# Editing a nanobody against a SUMO-like protein

A lysine sits on a strand of our target, just after a tyrosine and a phenylalanine. It is a side chain with two personalities: a charged tip that can pair with acids, and a long hydrocarbon stem that can lie against greasy groups. The protein it belongs to is small ubiquitin-related modifier 1-like, from the flowering plant group Pentapetalae, and the binder is a 125-residue nanobody.

Target sequence: MSASGERGNQEEEKPVANQGLYIELNVNDQWGNKVYFKMKRTGQLGTLLNAYCDRQSVDIKTIVFLFDGRLLRAHLTPDELDMKDGDAIDAMLQQIGGGFQFL

Starting nanobody: QVQLVESGGGSVQAGGSLRLSCAASGYTSSLEIMGWFRQAPGKEREGVAALRTYNGNTYYADSVKGRFTVSLDNAKNTVYLQMNSLKPEDTALYYCAASSAYALDILNRDYMDYWGQGTQVTVSA

Modelled complex:
């Protein structure tokens, strides 16, 4: 299979990689930066959220995560939310107290 | 695109050592994982050792812990596998692999986006 050594240029439309067990998701911040994650469809999304915050060196308490405009709950799984390969989670800096960023 | 080129394979007697190198080129700044997998004849490709590029943390298959060490030279975009105390069962085609996604199980071959062509390691009794 051409998984070895080559991701297609136009997308690697074959991101088909292991559709049955694994899913590729991205986390987008407010500035357009993306981090791609691969996880099991049955894994709790909290693990991904914690990994994102560790990777970006941010405190998870300062970030609100959204999927489809709704607050993403850490105990849910991609399967429970019917997520598909390439779906995005939005990471938004939490706003507190008017003009102060407090933390 | 990322290209991976392995070197350093060869034949050695049991108890010996070898060091594999894998030079990465292309869009290497996007890589989150680099590591090594191996495939013995008639067996499935299995994870051996890998690291996360952003913090250097390393992970090893149980069968090689204490004997193999994976490391990264960021300046050269080159990942190494130091293999000590080699055994005949370490004989395999060794592949460098990398992914641009953060994967929770970094020794899982299904998470890798890029693969080298492999370099043969043969350990005689």
């Amino acid at each position: 299979m051409s998984a070895s050594g080559e991701r297609g240029n136009q997308e690697e439309e074959k991101p088909v990689a292991n559709q049955g067990l694994y899913i590729e998701l991205n986390v987008n911040d407010q500035w357009g930066n993306k981090v791609y994650f691969k996880m099991k469809r049955t894994g709790q999304l909290g693990t991904l959220l914690n990994a994102y915050c560790d990777r970006q060196s941010v405190d998870i308490k300062t970030i609100v995560f959204l999927f489809d405009g709704r607050l993403l709950r850490a105990h849910l799984t991609p399967d429970e939310l019917d997520m598909k390969d390439g779906d995005a989670i939005d990471a938004m800096l939490q706003q507190i107290g008017g003009g102060f960023q407090f933390l | 695109q990322v290209q991976l080129v392995e070197s350093g394979g060869g034949s050695v007697q049991a108890g010996g050592s070898l060091r594999l190198s894998c030079a990465a080129s292309g869009y290497t700044s996007s890589l989150e994982i680099m590591g090594w997998f191996r495939q013995a004849p008639g067996k499935e490709r299995e994870g051996v050792a890998a690291l996360r590029t952003y913090n250097g943390n390393t992970y090893y298959a149980d069968s090689v812990k204490g004997r193999f060490t994976v490391s990264l030279d960021n300046a050269k975009n080159t990942v190494y596998l130091q293999m000590n105390s080699l055994k005949p069962e370490d004989t395999a085609l060794y592949y460098c692999a990398a992914s641009s996604a953060y994967a929770l199980d970094i020794l899982n071959r299904d998470y890798m986006d890029y693969w080298g062509q492999g370099t043969q390691v043969t350990v005689s009794a």

Both chains are numbered sequentially, so nanobody positions follow no antibody numbering scheme. The target's lysine is K38, and its neighborhood includes strand residues Y22, E24, Y36, F37 and M39 and helix residues T47, L48, A51, D54 and R55.

Every structure here is predicted, and every verdict on binding is computed from those structures rather than measured. Each variant applies one or more swaps to the best design so far. At first that is the starting nanobody, which the predictions cannot place on the target with confidence.

## A101->I

Swapping A101->I in the nanobody's CDR3 loop gives a predicted loss. Isoleucine adds branched, greasy bulk where there was only a methyl group, but neither version docks reliably, so no contact can be blamed.

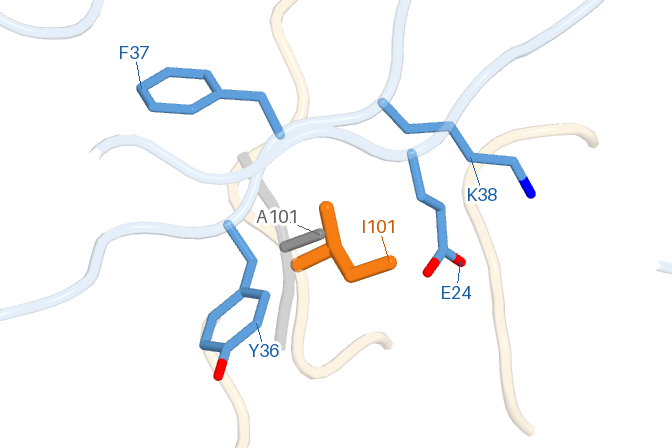
The A101->I swap near target residues E24, Y36, F37 and K38, with the old side chain in gray, the new one in orange and the target in blue. Only one of the repeated predictions is pictured each time, with dashes for its possible hydrogen bonds; a bond that most other predictions lack is treated as absent in the text.

## Y102->R

One position along, Y102->R is expected to hurt. An aromatic ring gives way to a flexible, positively charged chain, and the binding mode remains uncertain.

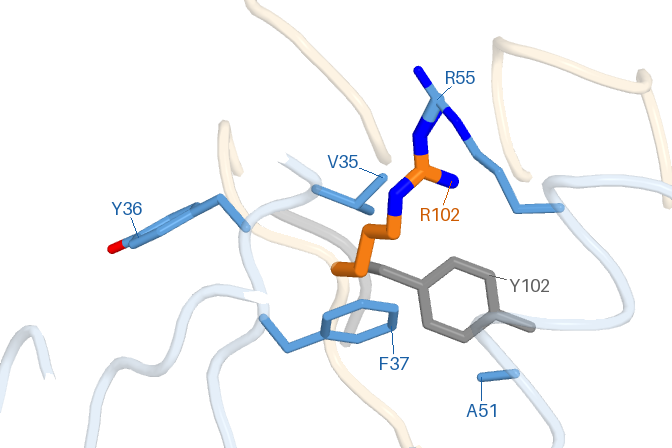
Y102->R with target residues V35, Y36, F37, A51 and R55.

## Y111->K

Later in CDR3, Y111->K is computed to be unfavorable. Lysine offers reach and charge in place of a flat ring, but without a trustworthy pose we cannot say what it meets.

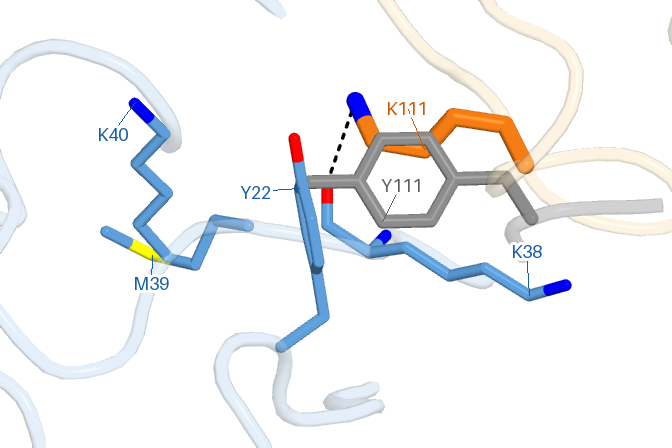
Y111->K beside the target's Y22, K38, M39 and K40.

## E32->D, Y54->L and D113->Y

This variant touches all three loops, with E32->D in CDR1, Y54->L in CDR2 and D113->Y in CDR3, and the result is a predicted loss. One acid is shortened, a ring is removed and another acid turns aromatic. The complex is still unresolved, and the three effects cannot be separated.

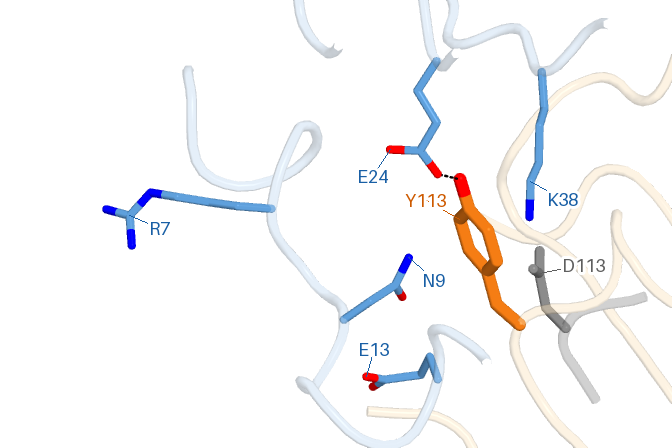
D113->Y with target residues R7, N9, E13, E24 and K38.

## E32->A, A101->Y and Y111->E

Together, E32->A, A101->Y and Y111->E are expected to hurt. They move a negative charge from CDR1 to CDR3 and shift a tyrosine within CDR3, yet produce no dependable interface to interpret.

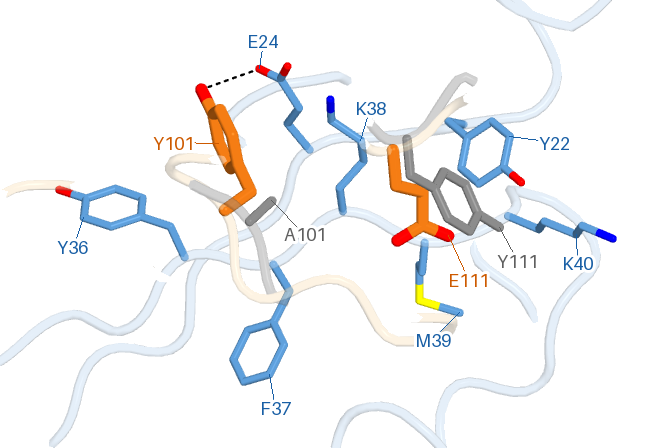
A101->Y and Y111->E with the target's Y22, E24, Y36, F37, K38, M39 and K40.

## E32->W, S100->F and Y102->M

The combination of E32->W, S100->F and Y102->M is computed to be unfavorable. All three new side chains are hydrophobic, but the extra greasy surface does not settle the nanobody onto the target.

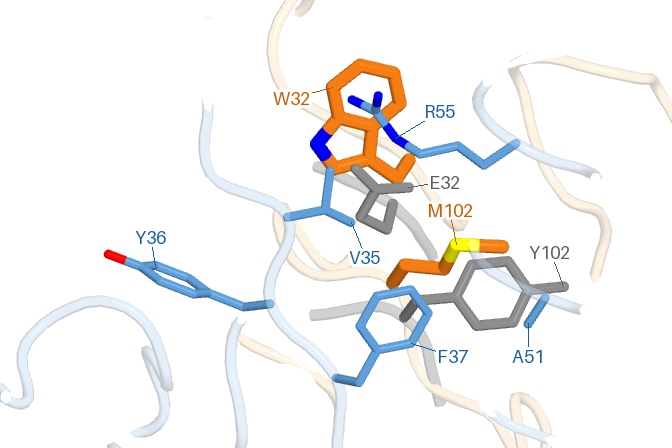
Y102->M and E32->W near target residues V35, Y36, F37, A51 and R55.

## E32->D

On its own, E32->D brings a predicted loss. Aspartate keeps the charge and gives up one methylene of reach, though the placement is too uncertain to show whether reach is the issue.

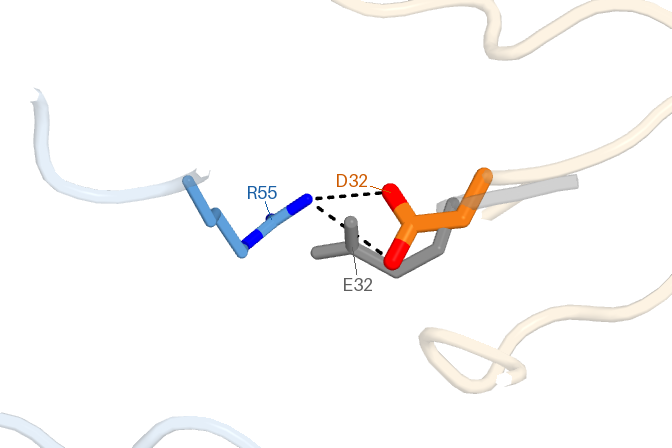
E32->D and the target's R55.

## Y111->R

Y111->R is expected to hurt. That makes both lysine and arginine unfavorable at this CDR3 position, hinting that positive charge is a poor fit, although no reliable contacts back this up.

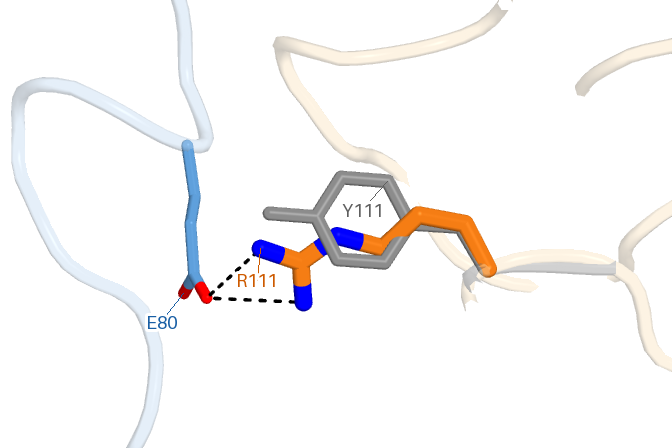
Y111->R and the target's E80, with the old binder overlaid on the new pose.

## E32->Y

Back in CDR1, E32->Y comes out as a predicted loss. The acid becomes a neutral ring, and once more there is no firm binding mode to explain the difference.

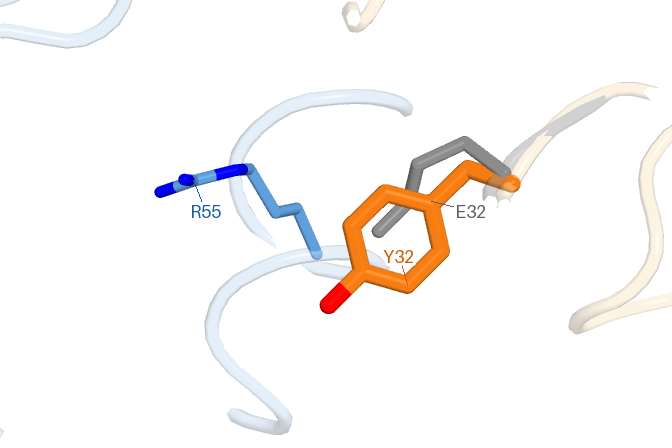
E32->Y and the target's R55, with the old binder overlaid on the new pose.

## S99->N

At the start of CDR3, S99->N is computed to be about neutral. One small polar residue replaces another and the docking stays ambiguous. The starting nanobody remains the best design so far.

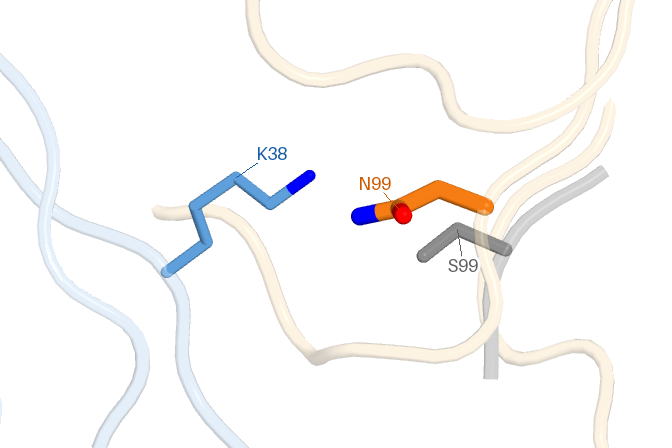
S99->N near the target's K38.

## Y111->L

Y111->L delivers a large predicted gain. Where the tyrosine version had no settled position, the nanobody now docks with confidence. L111 rests against the target's Y22 and K38 and makes a backbone hydrogen bond to K38.

Leucine is compact and nonpolar, a natural partner for an aromatic ring and a lysine's stem. A plausible reading is that this spot suits a modest hydrophobic group better than a bulky tyrosine or a positive charge, which would sit close to K38's own. This variant becomes the best design so far, and later ones inherit L111.

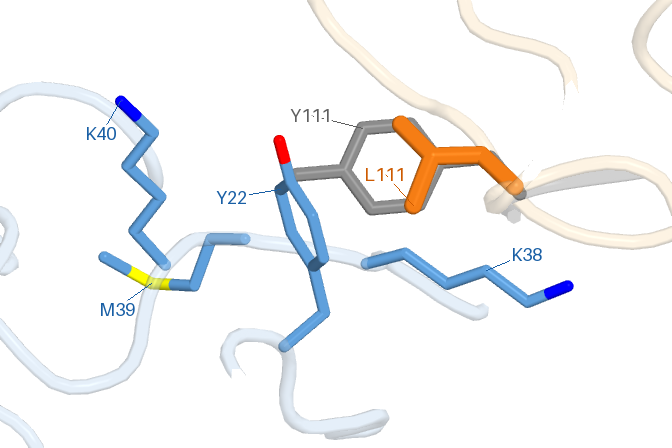
Y111->L with target residues Y22, K38, M39 and K40.

## L104->I

The conservative CDR3 swap L104->I is expected to hurt. Both side chains lean on T47 in the target's helix, so the contacts do not explain the drop. Isoleucine branches closer to the backbone, which might matter to the loop's shape. L104 stays.

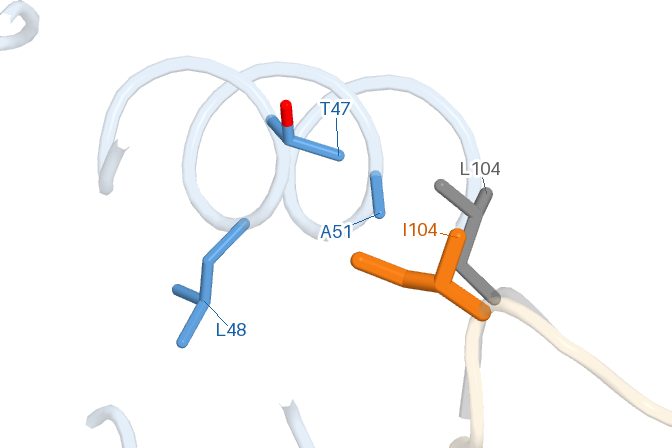
L104->I with the target's T47, L48 and A51, the old binder overlaid on the new pose.

## A101->F, L104->I and M112->F

Three CDR3 swaps, A101->F, L104->I and M112->F, add up to a large predicted loss. F101 keeps the alanine's contacts with the target's Y36, F37 and K38 and extends to E24, while I104 still sits on T47. M112 only grazed K38, and F112 has no consistent partner on the target.

Elsewhere, the nanobody's Y102 picks up the target's R55, but L111 loses its backbone hydrogen bond to K38. The loop may be seated less well, though no single swap can be held responsible. None is kept from this variant.

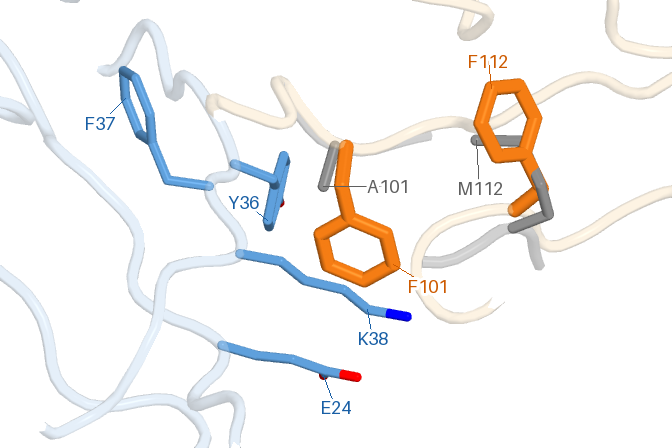
A101->F and M112->F with target residues E24, Y36, F37 and K38.

## E32->D, with L111 in place

In the new background, E32->D is computed to be strongly unfavorable. Glutamate forms a salt bridge with the target's R55, and so does aspartate, but the pose shifts. The nanobody's Y102 now touches R55, and L104 gains contact with M39 and a main-chain hydrogen bond with K38. Meanwhile A101 comes away from the target's F37.

One inference is that the shorter acid keeps its salt bridge only by drawing the nanobody into a poorer overall fit. New contacts do not guarantee a better prediction, and E32 stays.

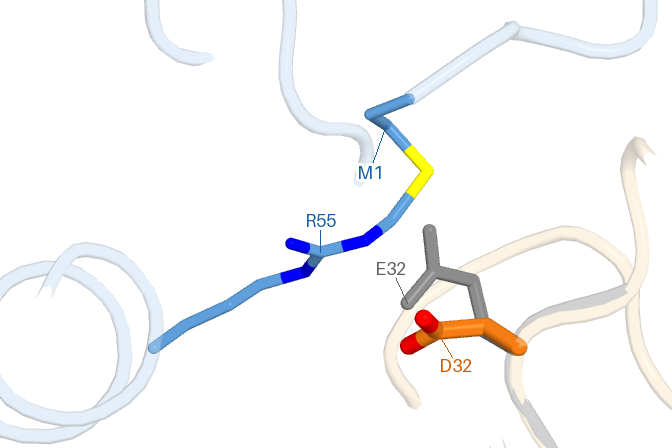
E32->D with the target's M1 and R55, the old binder overlaid on the new pose.

## Y102->R, with L111 in place

Repeating Y102->R now causes a large predicted loss. Y102 pairs its backbone with that of the target's Y36 and K38, much like a neighboring strand in a sheet, while resting against F37 and A51. With arginine, the nanobody no longer docks reliably at all.

Arginine has the same backbone atoms, so the side chain is the likely cause. The ring probably anchors the loop between strand and helix, a nonpolar spot where a positive charge would also be near the target's R55.

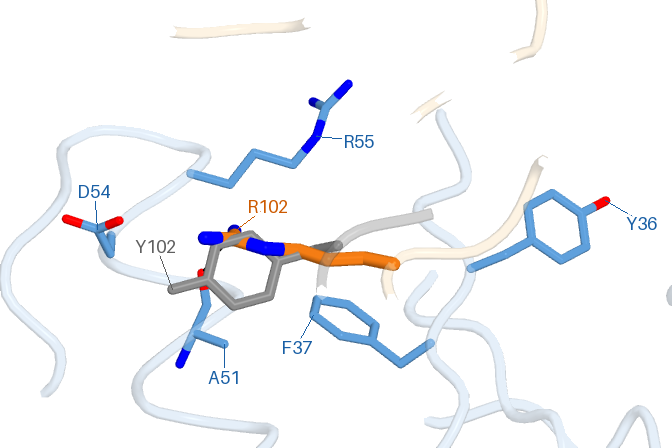
Y102->R with target residues Y36, F37, A51, D54 and R55.

## I33->T, A101->F and L104->I

Combining I33->T in CDR1 with A101->F and L104->I yields a predicted gain. Position 33 makes no lasting contact with the target before or after. F101 again adds E24 to the patch of Y36, F37 and K38. I104 now goes well beyond T47, nestling against K38, M39 and L48 and pairing its backbone with that of K38.

The nanobody's Y54 also gains a hydrogen bond to the target's D54, and D110 both touches and hydrogen-bonds to the target's Y22. L111 loses its backbone bond to K38.

The same two CDR3 swaps were part of a large predicted loss alongside M112->F, and L104->I was unfavorable alone, so context evidently matters. T33 may alter how the loops sit, but it is never tested by itself. All three swaps carry forward in the new best design so far.

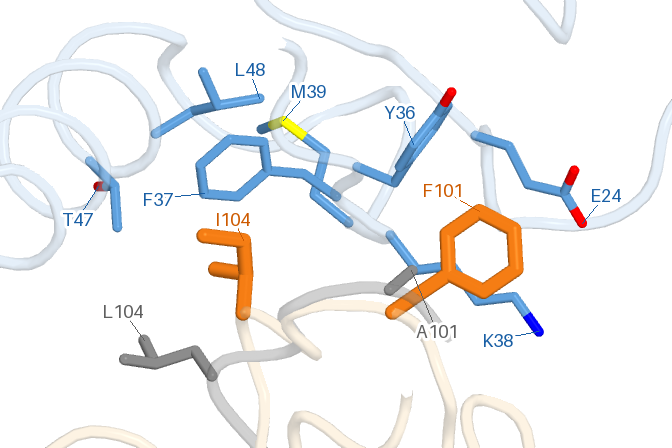
A101->F and L104->I with the target's E24, Y36, F37, K38, M39, T47 and L48.

## A103->L

In the middle of CDR3, A103->L is expected to help. Alanine only brushed the target's K38, whereas leucine settles against it, and L111 recovers its backbone hydrogen bond to that lysine. In exchange, I104 stops packing against K38, and D110 loses its hydrogen bond to the target's Y22.

The longer side chain probably covers more of the lysine's hydrocarbon stem than a methyl group could. The swap is kept.

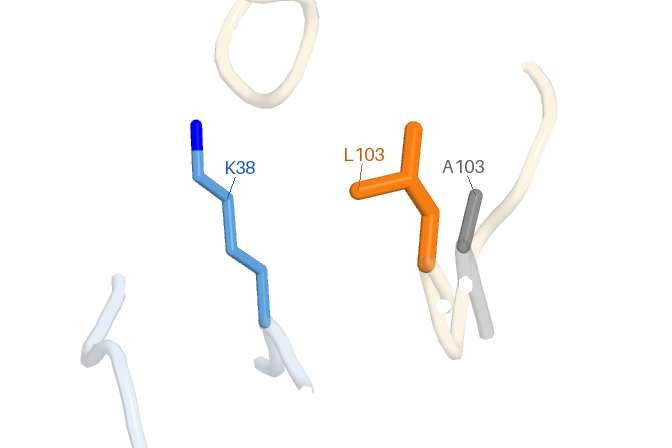
A103->L and the target's K38.

## The resulting design

That variant is the best overall, carrying I33->T, A101->F, A103->L, L104->I and Y111->L. It has a confidently modelled interface and represents a large predicted gain over the start.

Final nanobody: QVQLVESGGGSVQAGGSLRLSCAASGYTSSLETMGWFRQAPGKEREGVAALRTYNGNTYYADSVKGRFTVSLDNAKNTVYLQMNSLKPEDTALYYCAASSFYLIDILNRDLMDYWGQGTQVTVSA

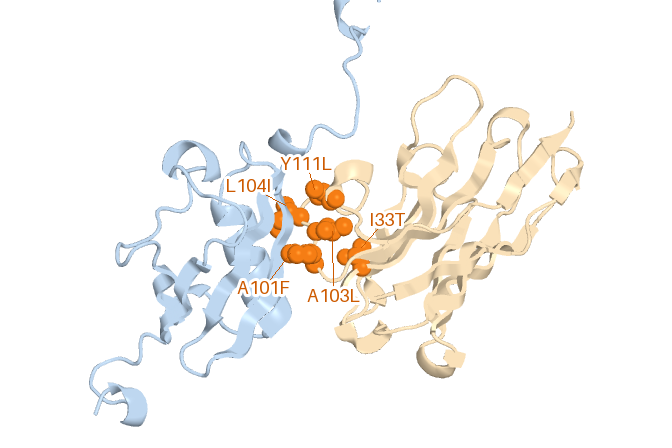
The whole final complex, with the target in pale blue, the nanobody in pale orange and side chains that differ from the start as orange spheres.

## What this target wants

The predictions favor a CDR3 built around the target's K38. Nanobody residues F101, L103 and L111 pack against it, D113 pairs with its charge, and Y102 and I104 hydrogen-bond to its backbone. Leucines at 111 and 103 have the clearest support, since each is a predicted gain as a single swap.

Position 102 favors keeping its tyrosine, which rests on the target's F37, A51 and R55 and also pairs with the backbone of Y36. Phenylalanine at 101, spanning the target's E24 to K38 patch, and isoleucine at 104, against M39, T47 and L48, are supported only as a package with T33. On the helix, the models favor a full-length glutamate at 32 to meet R55, while the nanobody's Y54 lies against that arginine and hydrogen-bonds to the target's D54.

The predictions argue against positive charge at 102 or 111, the original tyrosine at 111, and a shortened or aromatic replacement for E32. Phenylalanine at 112 is suspect, though never isolated. Above all, they favor nonpolar side chains sized to fit around the target's lysine, with the backbone pairing along its strand left intact.